# Substitutions in a minibinder against an FMN-binding pyridoxamine 5'-phosphate oxidase

The target is an Actinomycetes protein annotated as an FMN-binding pyridoxamine 5'-phosphate oxidase, and the sequence used may be just one domain of it. The starting binder is a helical miniprotein of 79 residues.

Target sequence: MSSSSQTEQQQITFDEVSGLLAEARNYWICTVRPDSRPHAAPVWAVWRNGCVVFSSPDSTVKARNLETNAEATVHLESGDEVVIVDGHATRVDDEDELRALGAAFTEKYGAITGVAYDLVQARSMGMAVISVRAEVVRGWHAGAAFMANRWTLGPDGLPVAQTSVNAADLA

Starting binder: SDEDDEEIEELVKKMSPASKKIAKKLLKRIYKAMKKHGAYSPSSQYIRKMVIKMLKAELKNPNPKKLKERLIHILRLFF

Predicted starting complex, target first:
């Protein structure tokens, strides 16, 4: 017997959203060009300490956009089980942080890639390591009549406020 | 580097016909992307090192589906 399968999926919880962020294989990173036009690209990432962290060559549009406008939106793939993160991007240059992130990438993606990630080397060789600190997270199940949750996160990556709203009102 | 490019070619030659077809197709696209972003830039040199590691992993434990996923991931870095 599974009580969770009998429970109405009325509202997604932060624990569920955090799990979806941790488990996602692909993320969409949305950035703003200098001329205010949007840009979106798929990335691999880890969800760690309230941040979505990815790497990319310094020369890519997404990396350059974030140098001039650090505001970013990251969302998952599903329109039926929605997770959207609005946050602020910074570059990771600290070696201890880069080693921890490399271990996290290796744990998450190493079985697929067959390699251990060395983000200290990546950083030294012109790869940006970019951390999007989540400020607002929104999520919903489409089958819950578009009832969404919106969380404001503190600097520790934990919710400090929550609002339950109609998904159409989250625009 | 020329040395990394030679190693990539040699690793591909050792692959099964299925994996070789995948590698040749996707590596052509990866090299085109590297050329657009600076074929000899530090990040393109890093990409070559990652490709070498991934191709060695394919030779150690052949799996054409995983090889395809790995090389698509590399290509997506340039998006």
């Amino acid at each position: 017997m599974s009580s969770s399968s009998q429970t109405e999926q009325q509202q997604i919880t932060f624990d569920e959203v955090s799990g979806l962020l941790a488990e996602a294989r692909n993320y969409w990173i949305c950035t703003v060009r200098p001329d205010s036009r949007p840009h979106a690209a798929p990335v691999w990432a880890v969800w760690r300490n309230g941040c979505v962290v990815f790497s990319s060559p310094d020369s890519t549009v997404k990396a350059r956009n974030l140098e001039t406008n650090a505001e970013a939106t990251v969302h998952l793939e599903s329109g039926d089980e929605v997770v959207i993160v609005d946050g602020h991007a910074t570059r990771v240059d600290d070696e201890d942080e880069l080693r921890a992130l490399g271990a996290a990438f290796t744990e998450k993606y190493g079985a697929i890639t067959g390699v251990a990630y060395d983000l200290v080397q990546a950083r030294s060789m012109g790869m940006a390591v970019i951390s999007v600190r989540a400020e607002v997270v929104r999520g919903w199940h489409a089958g819950a009549a578009f009832m969404a949750n919106r969380w404001t996160l503190g600097p520790d990556g934990l919710p400090v406020a929550q609002t339950s709203v109609n998904a159409a009102d989250l625009a | 580097s020329d040395e990394d490019d030679e190693e990539i070619e040699e690793l591909v030659k050792k692959m099964s016909p299925a994996s070789k077809k995948i590698a040749k197709k996707l590596l052509k696209r990866i090299y085109k992307a590297m050329k657009k972003h600076g074929a000899y830039s530090p990040s393109s040199q890093y990409i070559r090192k990652m490709v070498i590691k991934m191709l060695k992993a394919e030779l150690k434990n052949p799996n054409p589906k995983k090889l395809k996923e790995r090389l698509i991931h590399i290509l997506r870095l340039f998006f």

The site on the target takes in the stretch from Ala111 to Met127, strand residues such as Pro42 and Pro57, and nearby Arg25, Trp44 and Lys62. The binder meets it mainly with its third and fourth helices.

All structures and outcomes here are computed predictions, and none comes from an assay. Each mutant is compared with the parent sequence, the most favorable design up to that point.

## p.Met54Phe and p.Phe79Ile

Together, p.Met54Phe and p.Phe79Ile are expected to leave affinity about the same. In the binder's third helix, Phe54 rests against target Thr113 and Val115, as methionine does. At the C-terminus, Ile79 stays against target Pro42, adds Ala41, and trades a backbone hydrogen bond with Lys62 for one with His39. Binder Arg76 also settles against target Pro42. These rearrangements bring no net advantage, and the parent sequence is kept.

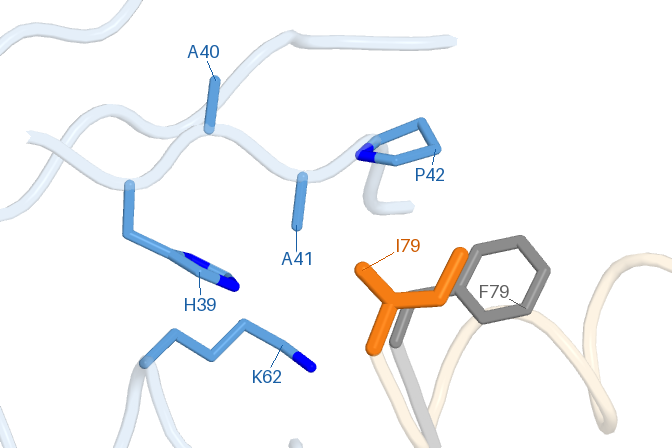
The p.Phe79Ile substitution near target His39, Ala41, Pro42 and Lys62, with the old side chain in gray, the new one in orange and target residues in blue. These views use one predicted model apiece and draw its polar contacts as dashes; the text counts only contacts that most of the models share.

## p.Lys53Gln

Little change in affinity is expected from p.Lys53Gln, in the third helix. Glutamine keeps lysine's contact with target Val115 and adds a hydrogen bond to the backbone of Ala116. Meanwhile, binder Met50, Ala57 and Glu69 lose touch with target Tyr117, Gly114 and Ile112, respectively, which may offset the new bond. The positive charge appears dispensable, but the substitution is not retained.

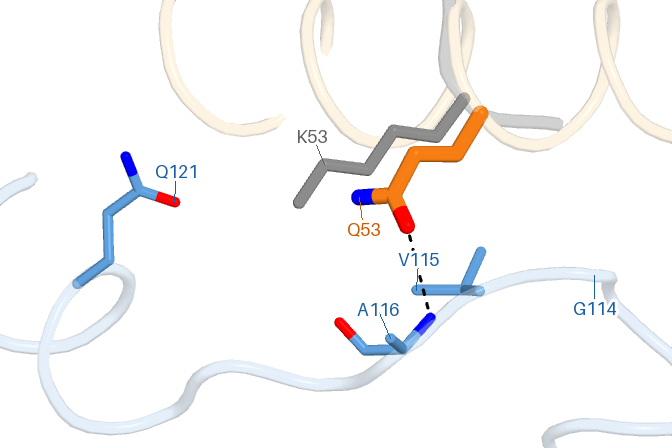
The p.Lys53Gln substitution beside target Val115 and Ala116.

## p.His73Leu

The substitution p.His73Leu is expected to reduce affinity sharply. In the parent sequence, this fourth-helix histidine lies against target Trp44. The mutant cannot be placed reliably on the target, so leucine's contacts are unknown. A flat, polar ring may suit the tryptophan and its surroundings in a way that a branched aliphatic group does not. His73 stays.

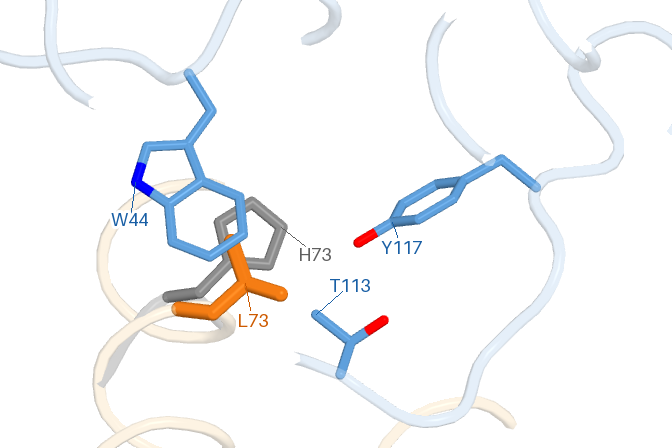
The p.His73Leu substitution with target Trp44, Thr113 and Tyr117.

## p.Lys53Arg and p.Ala57Leu

A mutant combining p.Lys53Arg and p.Ala57Leu is expected to have reduced affinity. Arg53 preserves the contact with target Val115. Where Ala57 sits snugly against target Gly114, however, Leu57 only grazes Thr113 and Gly114. Binder Tyr46, Met50 and Glu69 also lose their respective contacts with target Gln121, Tyr117 and Ile112. Extra bulk may hold the third helix off this loop, although neither substitution is tested alone. Both are dropped.

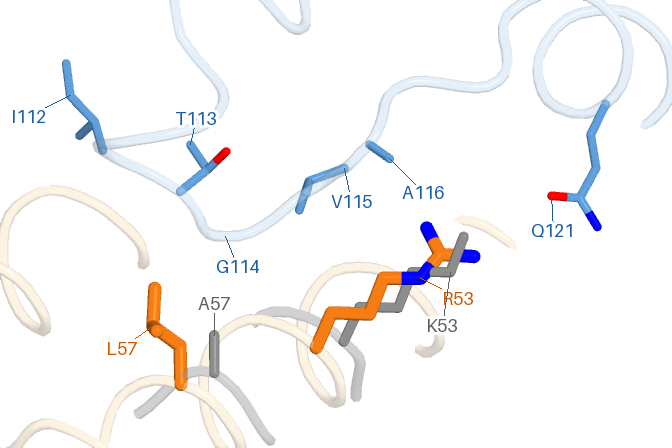
The p.Lys53Arg and p.Ala57Leu substitutions facing target Thr113, Gly114 and Val115.

## p.Ser43Trp and p.Tyr46Arg

Pairing p.Ser43Trp with p.Tyr46Arg is expected to reduce affinity greatly. In the parent's third helix, Ser43 fits against target Pro57 and Gly126, and its backbone hydrogen-bonds to that of Met125. Tyr46 spreads across target Gln121, Ala122, Met125 and Met127. The mutant yields no trustworthy model of the complex. Tryptophan could crowd the space serine occupies, and arginine could be a poor match for the methionine-rich surface. Their effects cannot be separated, and neither is kept.

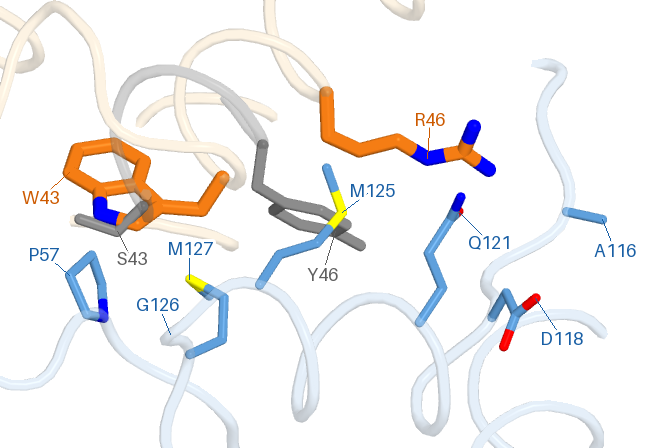
The p.Ser43Trp and p.Tyr46Arg substitutions near target Pro57, Gln121, Met125, Gly126 and Met127.

## p.Lys66His

With p.Lys66His, the expected affinity is essentially unchanged. Lys66, in the fourth helix, only brushes target Ala111 and Ile112, whereas histidine makes a fuller contact with Ile112. This position seems to lie at the rim of the interface, where a little more packing counts for little. The parent sequence keeps its lysine.

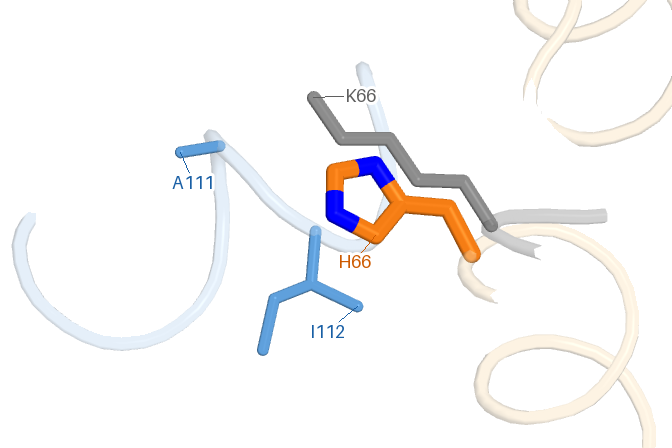
The p.Lys66His substitution next to target Ala111 and Ile112.

## p.Ser43Tyr

A large reduction in affinity is expected for p.Ser43Tyr. Tyrosine keeps serine's contacts with target Pro57 and Gly126, holds the backbone bond to Met125, and even reaches Met127. The losses lie elsewhere: binder Lys49 leaves target Met125, Phe78 leaves target Pro57, and Leu77 loses its backbone hydrogen bond with target Lys62. The ring probably finds room at the expense of the surrounding interface, and the mutant is discarded.

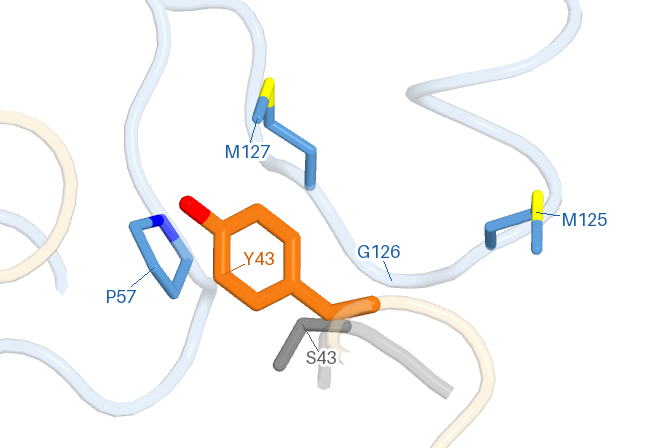
The p.Ser43Tyr substitution among target Pro57, Met125, Gly126 and Met127.

## p.Ser43Asp

The p.Ser43Asp mutant is also expected to have much lower affinity. Aspartate retains the backbone bond to target Met125 and the contact with Gly126, but loses Pro57, which binder Leu77 now touches. Binder His37 and Ala57 part from target Thr60 and Gly114. Since aspartate is fairly small, the likelier problem is the cost of stripping water from a carboxylate in a largely nonpolar spot. Ser43 remains.

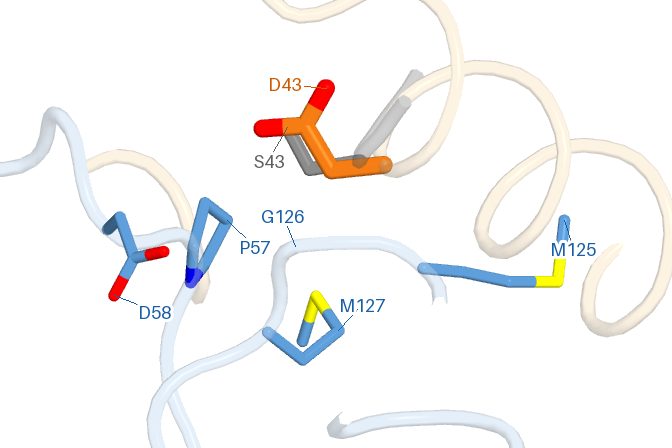
The p.Ser43Asp substitution with target Pro57, Asp58, Met125 and Gly126.

## p.Arg70Lys

The substitution p.Arg70Lys is expected to enhance affinity. From the fourth helix, arginine hydrogen-bonds to the backbone of target Ile112 and Thr113 and leans against Thr113. Lysine gives up the bond to Ile112 but keeps both kinds of interaction with Thr113, while binder Lys66 gains a hydrogen bond to the backbone of target Ala111. Backbone carbonyls near a helix end are good partners for positive donors, and the slimmer lysine may let its neighbor approach them too. This mutant becomes the parent sequence.

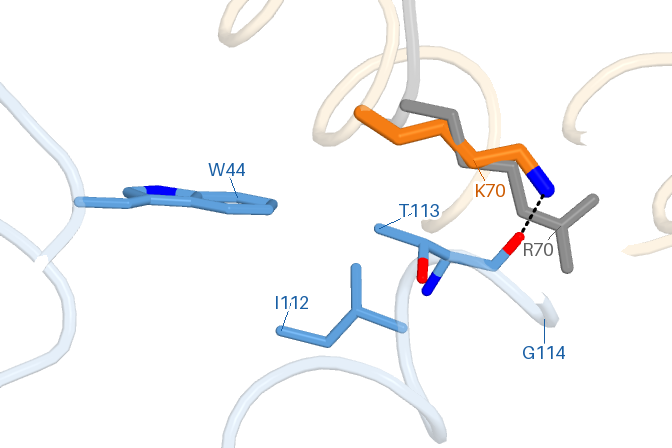
The p.Arg70Lys substitution beside target Ile112, Thr113 and Gly114.

## p.Glu69Arg

Reversing a charge with p.Glu69Arg is expected to reduce affinity. Glu69, in the fourth helix, forms a salt bridge with target Arg25 and touches Ile112. Arginine makes contact with both residues but brings its positive charge close to that of Arg25. Repulsion in place of attraction is the likely cause, and the substitution is set aside.

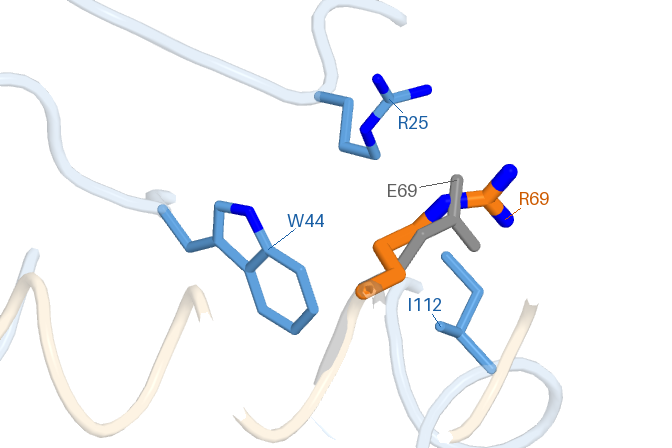
The p.Glu69Arg substitution facing target Arg25 and Ile112.

## p.Ser43Ala

Affinity is expected to hold steady with p.Ser43Ala. Alanine loses the contact with target Gly126 but keeps Pro57 and the backbone bond to Met125. Serine's hydroxyl therefore seems unnecessary, which fits a position that mainly needs a small, uncharged side chain. With nothing gained, the parent sequence is unchanged.

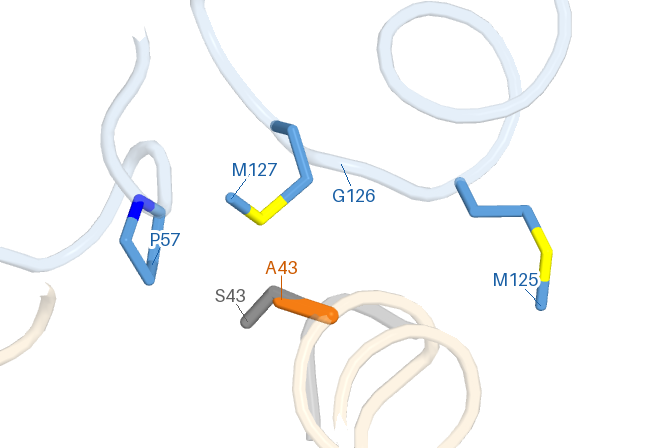
The p.Ser43Ala substitution near target Pro57, Met125 and Gly126.

## p.Lys49Ala and p.Lys70His

Introduced together, p.Lys49Ala and p.Lys70His are expected to reduce affinity severely. In the parent sequence, Lys49 lies along target Met125, and Lys70 touches Thr113 and bonds to its backbone. The mutant's position on the target is too uncertain for its contacts to be read. Both replacements are shorter and may fail to reach these partners, but the loss cannot be assigned to either. Both lysines stay.

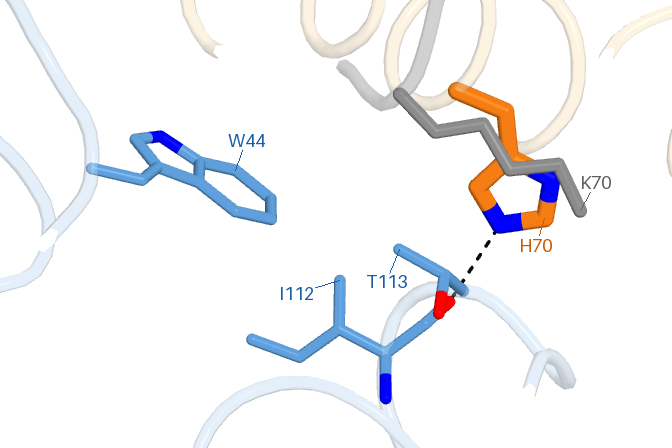
The p.Lys70His substitution with target Trp44, Ile112 and Thr113.

## p.Lys70Trp

Reduced affinity is expected from p.Lys70Trp. Tryptophan still rests against target Thr113, but lysine's hydrogen bond to that residue's backbone disappears. A broad aromatic surface apparently cannot replace a flexible donor here. Lys70 is retained.

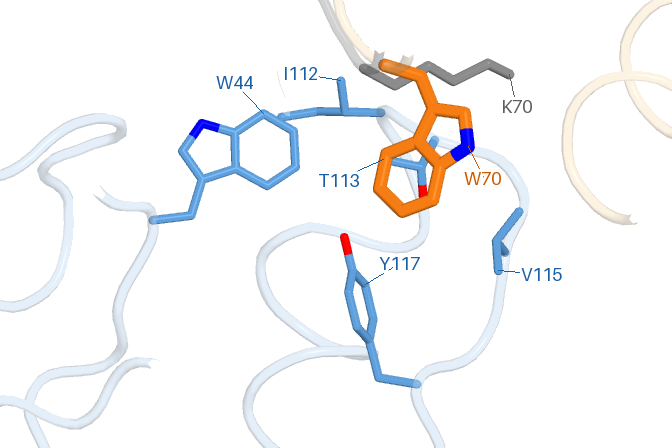
The p.Lys70Trp substitution near target Trp44, Ile112, Thr113 and Tyr117.

## p.Glu69Leu and p.Arg76Asn

The combination of p.Glu69Leu and p.Arg76Asn is expected to enhance affinity. Leu69 gives up the salt bridge and instead lies against target Arg25 and Ile112. Farther along the fourth helix, Arg76 only skims target Asn26, Pro42 and Lys62, whereas Asn76 sits against Pro42, a contact that binder Phe79 loses.

Leucine may suit the nonpolar stem of Arg25 while avoiding the repulsion suggested by p.Glu69Arg, and asparagine removes a positive charge near target Lys62. Either could account for the gain. Both substitutions join Lys70 in the new parent sequence.

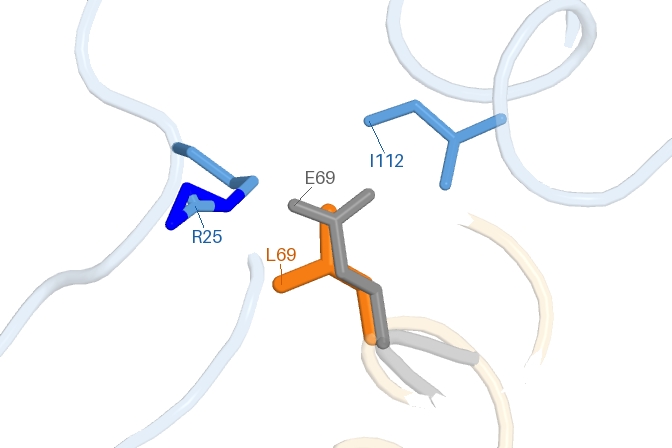
The p.Glu69Leu substitution beside target Arg25 and Ile112.

## p.Ser43Val

No appreciable shift in affinity is expected with p.Ser43Val. Valine keeps all of serine's interactions and adds target Met127, while binder Leu77 gains contact with target Pro57 and Met127. In exchange, binder Tyr46 leaves target Gln121, Lys49 leaves target Met125, and Phe79 loses its backbone bond with target Lys62. Valine seems compact enough for these changes to balance, and it is not carried forward.

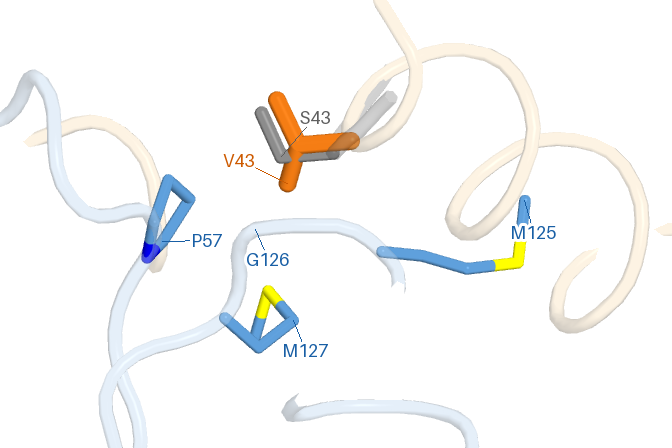
The p.Ser43Val substitution among target Pro57, Met125, Gly126 and Met127.

## p.Ser43Met and p.Asn76His

The mutant carrying p.Ser43Met and p.Asn76His is expected to suffer a steep reduction in affinity. Met43 keeps target Pro57 and the backbone bond to Met125 but loses Gly126, and binder Lys49 slips off Met125. His76 touches target Pro42 as asparagine does. These modest changes do not explain so large a drop. Methionine's length would fit the pattern at position 43, but His76 may also contribute. Neither is adopted.

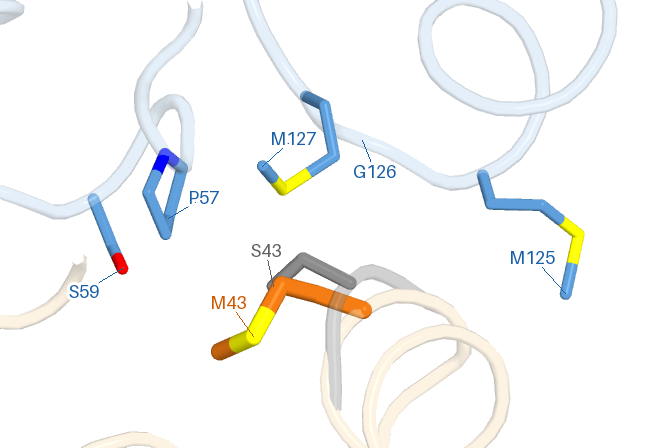
The p.Ser43Met substitution with target Pro57, Ser59, Met125 and Gly126.

## p.Ser43Ala and p.Phe78Tyr

Combining p.Ser43Ala with p.Phe78Tyr is expected to make little difference to affinity. Alanine again keeps target Pro57 and the backbone bond to Met125 while losing Gly126. At the end of the fourth helix, Tyr78 meets target Pro57 just as phenylalanine does, so the added hydroxyl seems tolerated. Binder Ile47 gains target Met127, and Lys49 loses target Met125. The parent sequence stands.

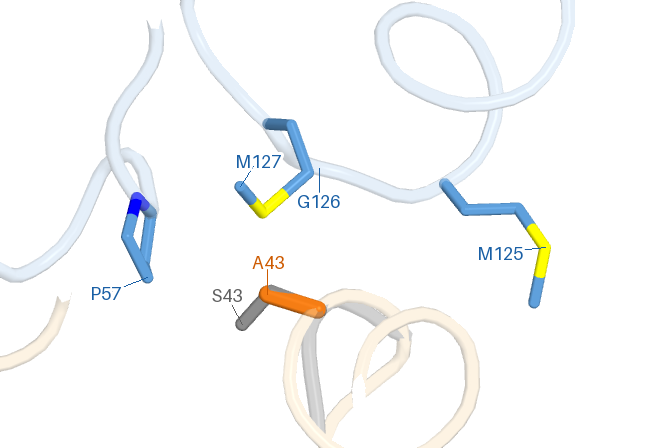
The p.Ser43Ala substitution alongside target Pro57, Met125, Gly126 and Met127.

## The resulting design

The best design overall carries p.Glu69Leu, p.Arg70Lys and p.Arg76Asn, all in the fourth helix. It is expected to have higher affinity than the starting binder, and its interface is modelled with confidence.

Final binder: SDEDDEEIEELVKKMSPASKKIAKKLLKRIYKAMKKHGAYSPSSQYIRKMVIKMLKAELKNPNPKKLKLKLIHILNLFF

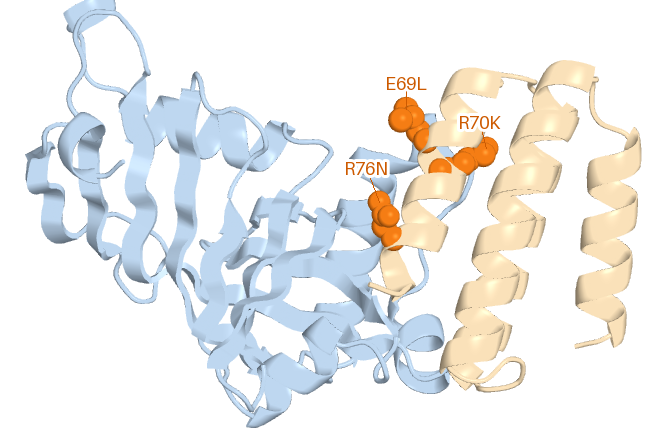
The whole final complex, with the target in pale blue, the binder in pale orange and the side chains that differ from the start as orange spheres.

## What this target wants from a binder

In the binder's third helix, the predictions favor a small, uncharged residue at position 43, with its backbone bonded to target Met125. Serine, alanine and valine all serve. Tyrosine and aspartate are strongly disfavored, as are the double mutants containing tryptophan or methionine there. Tyr46 and Lys49 cover target Met125, and Met50, Lys53, Met54 and Ala57 follow the target from Thr113 to Tyr117. Glutamine is tolerated at position 53. Tyr46, Lys49 and Ala57 are prudent to keep, although each is changed only alongside another substitution.

In the fourth helix, the predictions favor histidine over leucine at position 73, against target Trp44. At position 70 they favor a slender donor to the backbone of target Thr113, with lysine ahead of arginine and tryptophan. Leu69 and Asn76 are favored as a pair, against target Arg25, Ile112 and Pro42, and an aromatic ring at position 78 is compatible with target Pro57.

The main things to avoid, on these predictions, are bulk or negative charge at position 43, positive charge facing target Arg25, and the loss of His73 or of the hydrogen bond from position 70.